The target is an HAD family hydrolase from Chloroflexota.

Target sequence: MNVFFDVDYTIISVDGSLRPGVKEVFQRLVNEGHRIYIWSGMGVRWREVRYHNLEPFVSGVYEKPLDVFDDALDRLGITEEPDAVIDDFPEIVEHYGGIVCRPYFFYNPHDTEMERIYDIIKTLSSNGRPDDPAFRPGRKRPGPG

Starting binder, an 86-residue minibinder: MSKKKAEEYKYELMQYNMELDRLLGMLKKNPKYDYELLNAIIDIQRKLVKLAKAKELDEKKVEEVMKEAKELIEKAEKELERLRAN

The predicted pose of the binder on its target:
């Protein structure tokens, strides 16, 4: 699956700390044949990807649409279709399908949200139906299969 | 203030900050945006984060800043509607 992760409040806190488990989950997802993309409303966040040594896991980095999601991928030049969007903002997740995660505001070594995200993706990739309330099936637009 | 109440306020402060971040990103992409509104948003975001990081919270100050943030969210939403109409 093409898995798109938001940056701020999803994998990185307001103080710039990486959410616990990101590298471990990214490694598992890549090993299982998924492609990981990073996107943000703040621009193309390669600096943060490099700072946290995420390059080995990431297939692309894009600007994220903030509103008007119809045709947003074309407008932003994003050629990969999201199969799952991981974001604390429900509207984008409800559009593309994916997981509405709990926002990560400040460093918390006890945060386990990345494991919850992985478990949902594992269910999706095995053609299961996640029963976790964080899961959203999406509104599927013409083009993606 | 109880520990639980303080944590609830800190979470709420950061939810306002998160919404203002989103609105700021959309406003900055339109070349006709209201520059004074954008600066006001940045200033209130600094206040929100400072309060959410504070070891002790003044409930009156927290409520004052949240009210200001809500008013700016409404102004930002109206400005975006204005920019789309033009």
């Amino acid at each position: 699956m093409n898995v798109f992760f938001d940056v701020d409040y999803t994998i990185i806190s307001v103080d710039g700390s990486l959410r616990p488990g990101v590298k471990e989950v990214f490694q598992r997802l890549v090993n299982e044949g998924h492609r990981i993309y990073i996107w943000s409303g703040m621009g193309v966040r390669w600096r943060e990807v490099r700072y946290h040594n995420l390059e080995p896991f990431v297939s692309g980095v894009y600007e994220k649409p903030l509103d008007v999601f119809d045709d947003a991928l074309d407008r932003l030049g994003i050629t990969e279709e999201p199969d799952a969007v991981i974001d604390d903002f429900p509207e984008i997740v409800e559009h593309y399908g994916g997981i509405v995660c709990r926002p990560y505001f400040f460093y918390n070594p006890h945060d386990t949200e990345m494991e919850r995200i992985y478990d949902i993706i594992k269910t999706l990739s095995s053609n299961g139906r996640p029963d976790d309330p964080a899961f959203r099936p999406g509104r599927k637009r013409p083009g993606p299969g | 203030m109880s520990k639980k109440k303080a944590e609830e306020y800190k979470y709420e402060l950061m939810q306002y900050n998160m919404e203002l971040d989103r609105l700021l990103g959309m406003l900055k992409k339109n070349p006709k945006y209201d520059y004074e509104l954008l600066n006001a948003i940045i200033d209130i975001q600094r206040k929100l984060v400072k309060l959410a990081k504070a070891k002790e919270l003044d409930e009156k100050k927290v409520e004052e800043v949240m009210k200001e943030a809500k008013e700016l969210i409404e102004k930002a939403e109206k400005e975006l509607e204005r920019l789309r109409a033009n």

All structures and binding outcomes described here are computed predictions, and none comes from an experiment.

The first design combines Y11I, M18I and K53V, and the result is a large predicted loss against the starting binder. In that binder, Y11 on helix 1 rests against target F105, and M18 lies against target Y9 and F105. On helix 2, K53 forms a salt bridge with target D15 and leans on target F106. Isoleucine and valine are short and branch close to the backbone, so they may not reach these partners, and valine has no charge to offer an aspartate. The variant cannot be placed reliably on the target, so its own contacts are unknown. The starting binder remains the current lead.

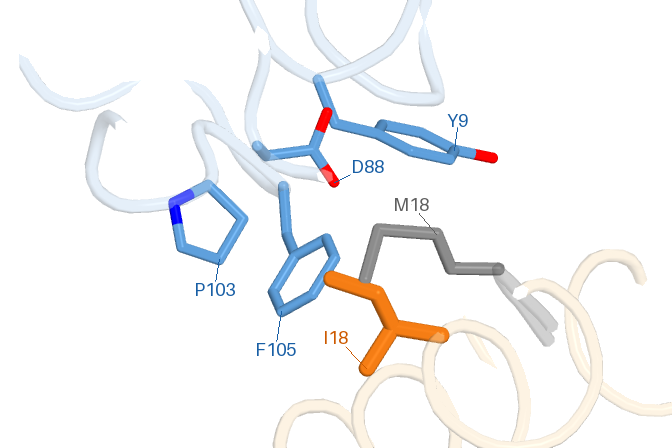
Binder mutation M18I beside target Y9, D88, P103 and F105, with the old side chain in gray, the new one in orange and target residues in blue. Here and below, any dashes link polar atoms that lie close in one sampled model; the discussion ignores those that don't recur across predictions.

G25K with A52I is also strongly disfavored by the calculation. Binder G25, on helix 1, only grazes target L66, while A52, on helix 2, sits against target F106. Both mutations put a much larger residue where a small one faces the target. Crowding is a reasonable guess, but no dependable complex emerges to confirm it, and both are dropped.

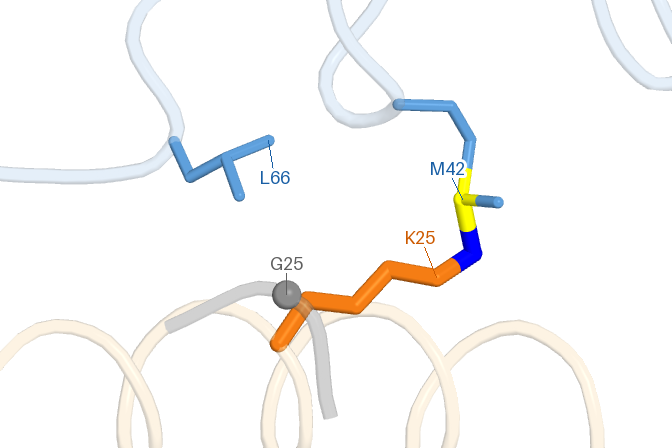
Binder mutation G25K with target M42 and L66.

Pairing M18R with D21H gives a large predicted gain. Binder R18 keeps the methionine's contacts with target Y9 and F105 and extends to F89 and P103. It also forms a salt bridge with target D88 and a hydrogen bond to that residue's backbone. Arginine suits such a site because its long stem can lie among rings while its charged tip reaches an acid.

One turn along helix 1, binder D21 had a hydrogen bond to target Y9. H21 instead bonds to target D8 and nestles against D8, Y9 and M42. Removing a negative charge near D8 may help as well. The two mutations arrive together, so neither can take sole credit, and both are carried forward in the new lead.

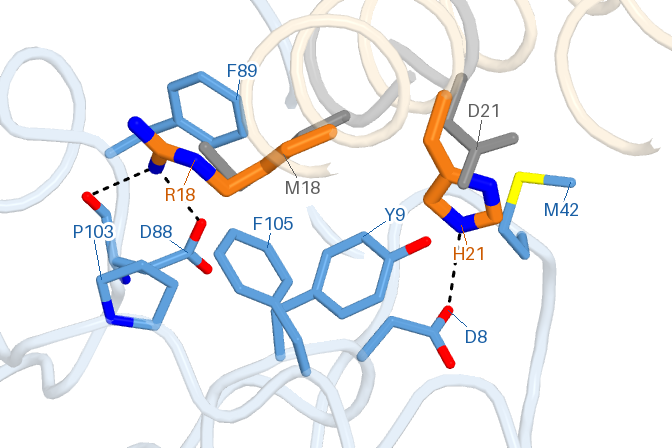
Binder mutations M18R and D21H among target D8, Y9, M42, D88, F89, P103 and F105.

The design with M14V and G25Q is predicted to bind worse than the current lead. On helix 1, binder M14 spans target V14, F105 and F106, whereas the shorter valine reaches only F105. Binder Y11 loses its hold on F105 too. Binder Q25 does add a hydrogen bond to the backbone of target G41, along with closer contact with G41, M42 and L66. The thinner hydrophobic cover around position 14 may outweigh these additions, and the lead is unchanged.

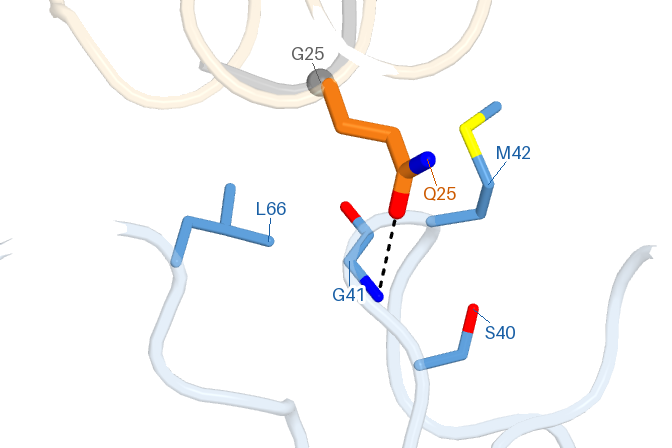
Binder mutation G25Q near target S40, G41, M42 and L66.

R18N together with K53V is computed to be very unfavorable. Binder N18 still meets target Y9, F89 and F105 and hydrogen bonds to D88, but it gives up the salt bridge, the backbone bond and the contact with P103. Binder V53 loses both target D15 and F106 and merely brushes target V14. A new salt bridge appears between binder R22 and target E91, yet the removal of two established charge pairs probably matters more. Neither mutation is kept.

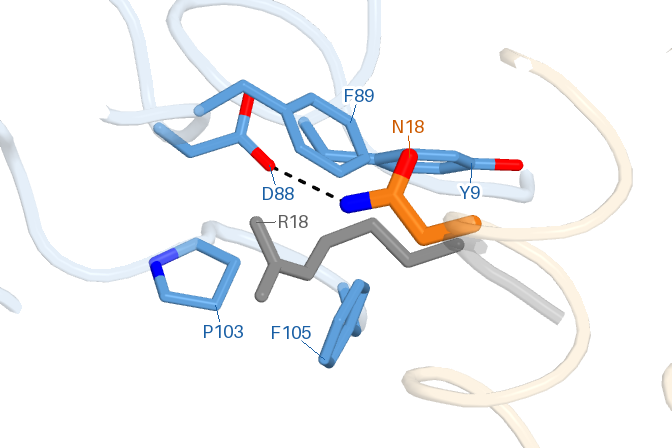
Binder mutation R18N with target Y9, D88, F89, P103 and F105.

Two conservative mutations, E19D and K53R, produce a predicted loss. Binder position 19, on helix 1, hardly reaches target F89 with either acid, and R53 retains the lysine's salt bridge to target D15 and its contact with F106. The only contact lost is between binder R18 and target P103, so the contacts do little to explain the result. The lead stays as it is.

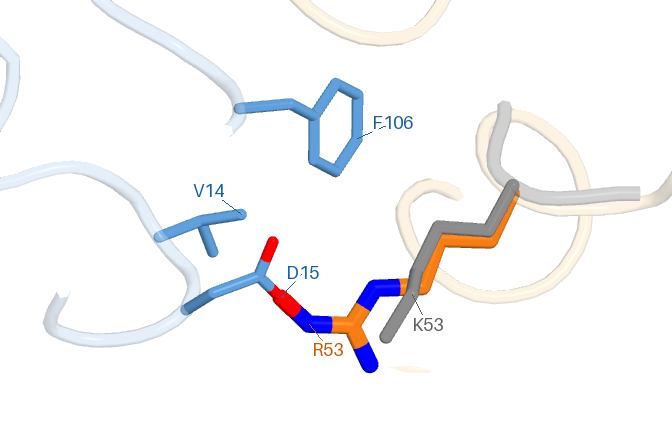
Binder mutation K53R beside target V14, D15 and F106.

With R18K and K29Q, predicted binding is essentially unchanged. Binder K18 preserves the salt bridge and backbone hydrogen bond to target D88 and stays against Y9, F89 and F105, though not P103. Further along helix 1, Q29 replaces the lysine's salt bridge to target E63 with a hydrogen bond, while still touching L66 and bonding to the backbone of K64. This suggests that another long, positive side chain can serve at position 18, and that a neutral polar one can serve at 29. Since it offers no advantage, the design is not adopted.

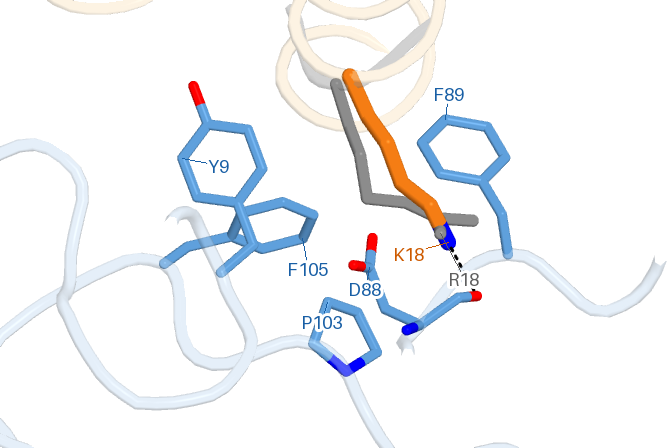
Binder mutation R18K with target Y9, D88, F89, P103 and F105.

The calculation heavily disfavors the combination of N17S, R18Q and K29H. In the current lead, these helix 1 positions supply a hydrogen bond to target Y9 and salt bridges to target D88 and E63, respectively. Serine is shorter than asparagine, glutamine is neutral and histidine is usually uncharged, so all of these interactions are at risk. The modelled complex is too uncertain to show which fail, and the mutations are set aside.

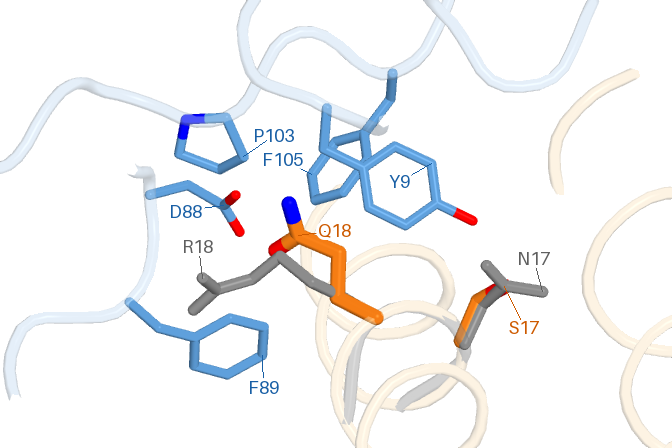
Binder mutations R18Q and N17S, laid onto the current lead's pose, with target Y9, D88, F89, P103 and F105.

R18Q paired with K53R is predicted to bind much worse. Binder Q18 hydrogen bonds to target D88 and touches Y9 and F105, but it has no salt bridge or backbone bond and lets go of F89 and P103. Binder R53 again holds target D15 and F106, while binder K29 slips off target L66. K53R came with a smaller predicted loss when its partner was E19D, which points toward position 18 as the likely source of the extra cost. The lead is retained.

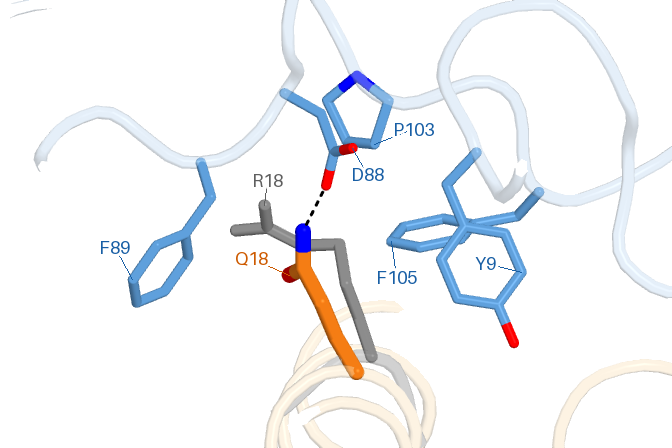
Binder mutation R18Q with target Y9, D88, F89, P103 and F105.

A large predicted loss follows from H21Y and K53V. Binder Y21 keeps the hydrogen bond to target D8 and the contacts with D8 and M42, but it no longer lies against Y9. Binder V53 once more abandons target D15 and F106. Every design containing K53V has fared badly, although always with other mutations, so the tyrosine's own effect is unclear. Neither goes forward.

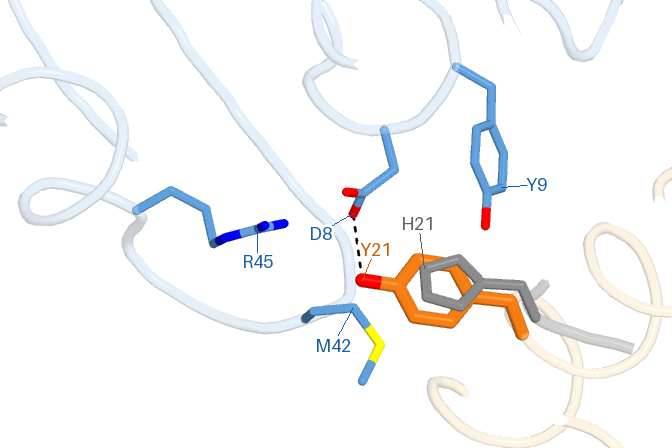
Binder mutation H21Y near target D8, Y9, M42 and R45.

The double mutation K28R and K29R is computed to be favorable. Binder K28, on helix 1, scarcely met target M42. R28 settles against that methionine, hydrogen bonds to the backbone of target G41 and forms a salt bridge with target E63. Binder R29 maintains the lysine's salt bridge to E63, its bond to the backbone of K64 and its contact with L66. Arginine's broad tip can donate hydrogen bonds in several directions, which suits an acid surrounded by loop backbone. The new contacts are mainly at position 28, though the mutations are not tested separately. This design becomes the current lead.

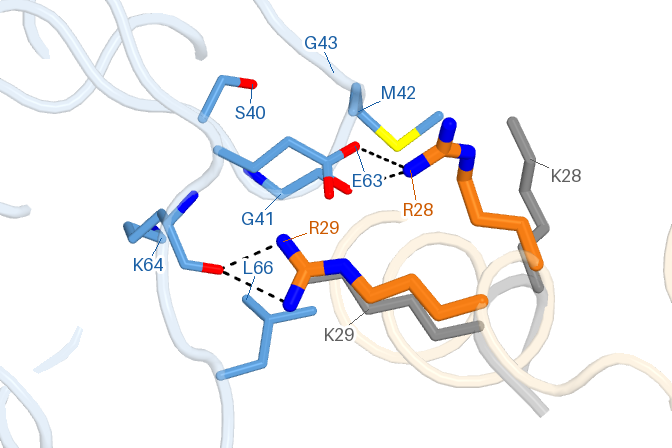
Binder mutations K28R and K29R with target S40, G41, M42, G43, E63, K64 and L66.

R22H with G25A makes no appreciable predicted difference. On helix 1, binder H22 keeps the arginine's contact with target F89 and adds L66. The methyl group of binder A25 rests against target G41 and L66, which glycine only skimmed. Extra contacts evidently do not guarantee a predicted gain, and the lead does not change.

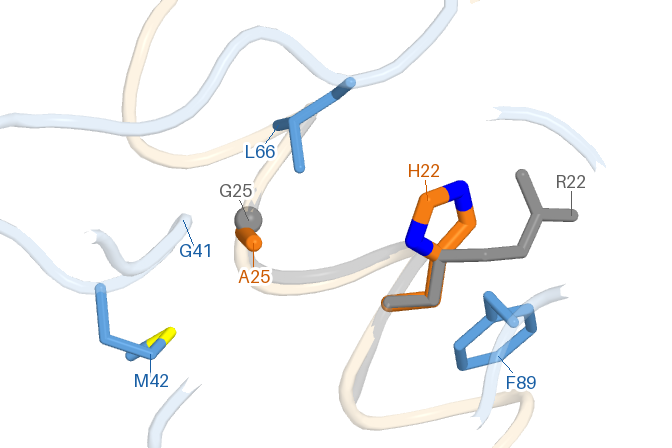
Binder mutations G25A and R22H with target G41, M42, L66 and F89.

The calculation favors a design carrying Q15E, N17H and G25A, all on helix 1. Binder N17 offered only a hydrogen bond to target Y9. H17 keeps such a bond, adds one involving the backbone, and lays its ring against target Y9 and V14. Binder A25 again meets target G41 and L66, and alanine generally stabilizes a helix better than glycine. Binder E15, like the glutamine before it, makes only glancing contact with target P103 and F105. Nearby, binder V49 shifts from target V14 to F106. The histidine is a plausible contributor, but it is not isolated, and all three mutations enter the new lead.

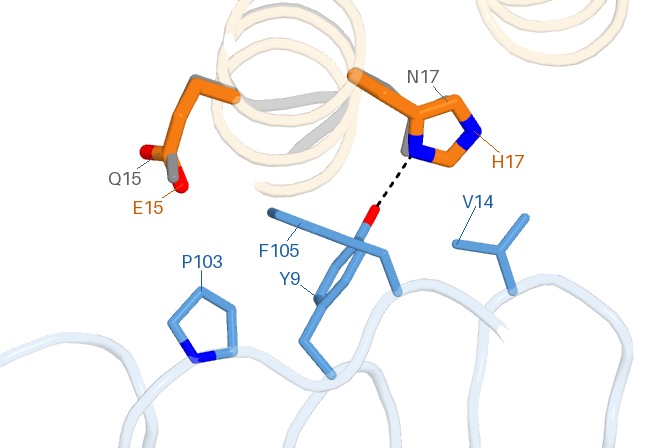
Binder mutations N17H and Q15E with target Y9, V14, P103 and F105.

Introducing R18F, A25R and A52I leads to a large predicted loss. Phenylalanine might seem suited to the target's rings around binder position 18, but it cannot pair with target D88. The other mutations add bulk where binder alanines already touch the target, at G41 and L66 for position 25 and at F106 for position 52. These explanations remain guesses because no trustworthy arrangement is found. The design is discarded.

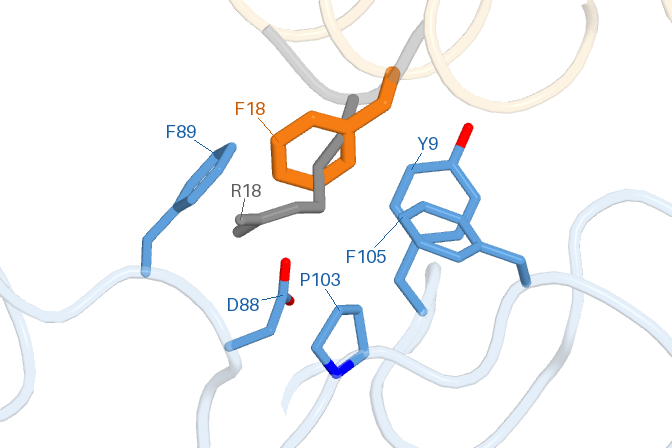
Binder mutation R18F with target Y9, D88, F89, P103 and F105.

R18S and A52H together are computed to be highly unfavorable. The small binder S18 reaches only target Y9, leaving D88, F89, P103 and F105 without the arginine's contacts. Binder H52 touches target F106 as alanine did and gains no new partner. Binder M14 also loses target V14, and H17 loses its backbone hydrogen bond with target Y9, suggesting that the disturbance spreads along helix 1. The current lead stands.

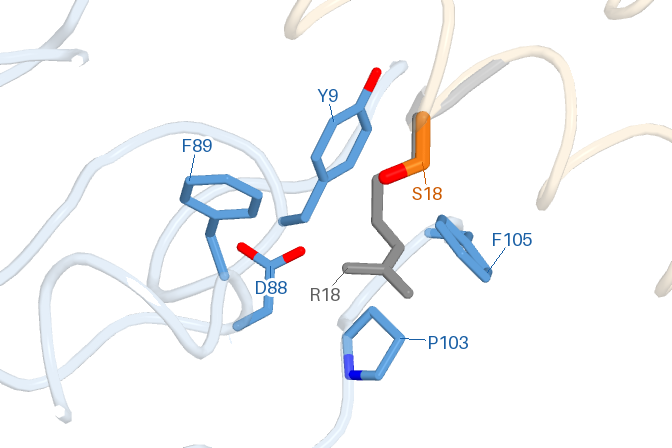
Binder mutation R18S with target Y9, D88, F89, P103 and F105.

Predicted binding falls sharply with R18Y, R29I and K53R. The first two mutations remove the positive charges that pair with target D88 and E63, and the isoleucine side chain cannot hydrogen bond to the backbone of target K64. Losing both charge pairs is a plausible cause, but the variant's position on the target is too uncertain to inspect. None of the three is kept.

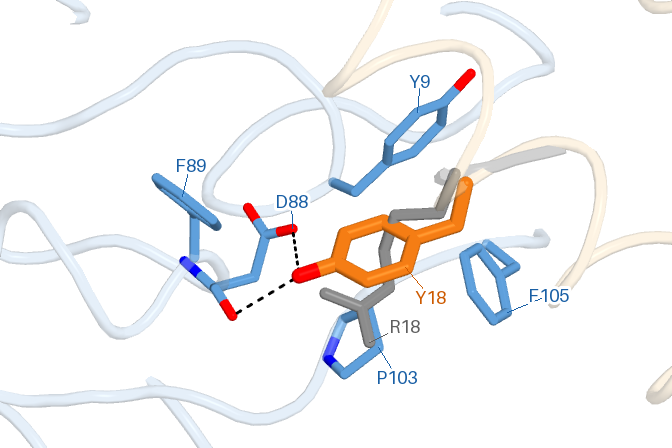
Binder mutation R18Y with target Y9, D88, F89, P103 and F105.

The design with M26R, R28Y and A52M is predicted to bind far worse. On helix 1, binder M26 lay against target L66 and D67. R26 touches L66 and bonds to its backbone, but loses D67 despite the opposite charges. Binder Y28 finds no stable partner, whereas R28 rested on target M42. Binder M52 reaches target F105 as well as F106, but binder Y11 loses F105 and binder M14 loses target V14 and F106. The larger residue at 52 may be displacing its neighbors, which would fit the poor showing of every design that enlarges this alanine. The lead is unchanged.

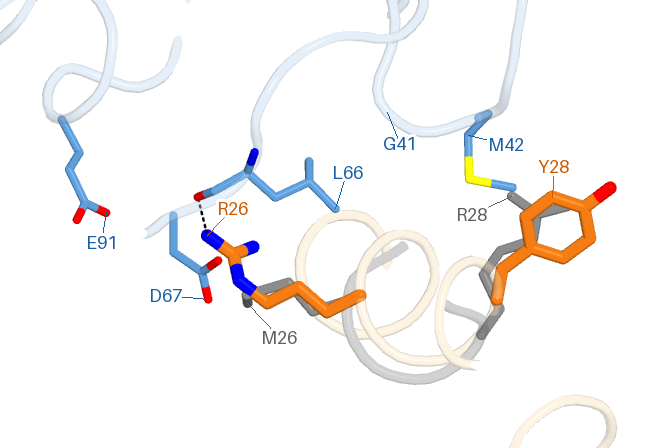
Binder mutations M26R and R28Y with target G41, M42, L66, D67 and E91.

The best design overall therefore carries Q15E, N17H, M18R, D21H, G25A, K28R and K29R. It is predicted to bind far better than the starting binder, and its interface is modelled with confidence.

Final sequence: MSKKKAEEYKYELMEYHRELHRLLAMLRRNPKYDYELLNAIIDIQRKLVKLAKAKELDEKKVEEVMKEAKELIEKAEKELERLRAN

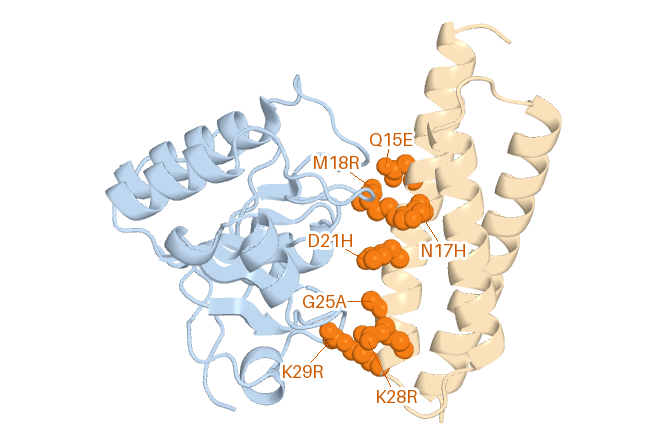
The whole final complex, with the target in pale blue, the binder in pale orange and the side chains that differ from the start as orange spheres.

For this target, the predictions favor a binder whose helix 1 carries most of the interface, matching the target's acids while covering the hydrophobic residues beside them. The clearest preference is for a long, positive side chain at binder position 18, arginine or possibly lysine, that passes target Y9, F89 and F105 to reach D88. Histidines at binder positions 17 and 21 flank target Y9, with H21 also bonding to D8. Arginines at binder positions 28 and 29 are favored as a pair. In the final complex R28 retains only its contact with target M42, while R29 pairs with E63, where glutamine also appears tolerable.

The predictions also favor keeping binder Y11 and M14 over the target's V14, F105 and F106 patch, M26 against target L66, and K53 paired with target D15. Binder R84 on helix 3 forms a salt bridge with target D67, but its importance is untested. Alanine suits binder positions 25 and 52. The changes to avoid are neutral residues in place of R18, valine at 14 or 53, and large side chains at 25 or 52, bearing in mind that each of these is seen only in combination with other mutations.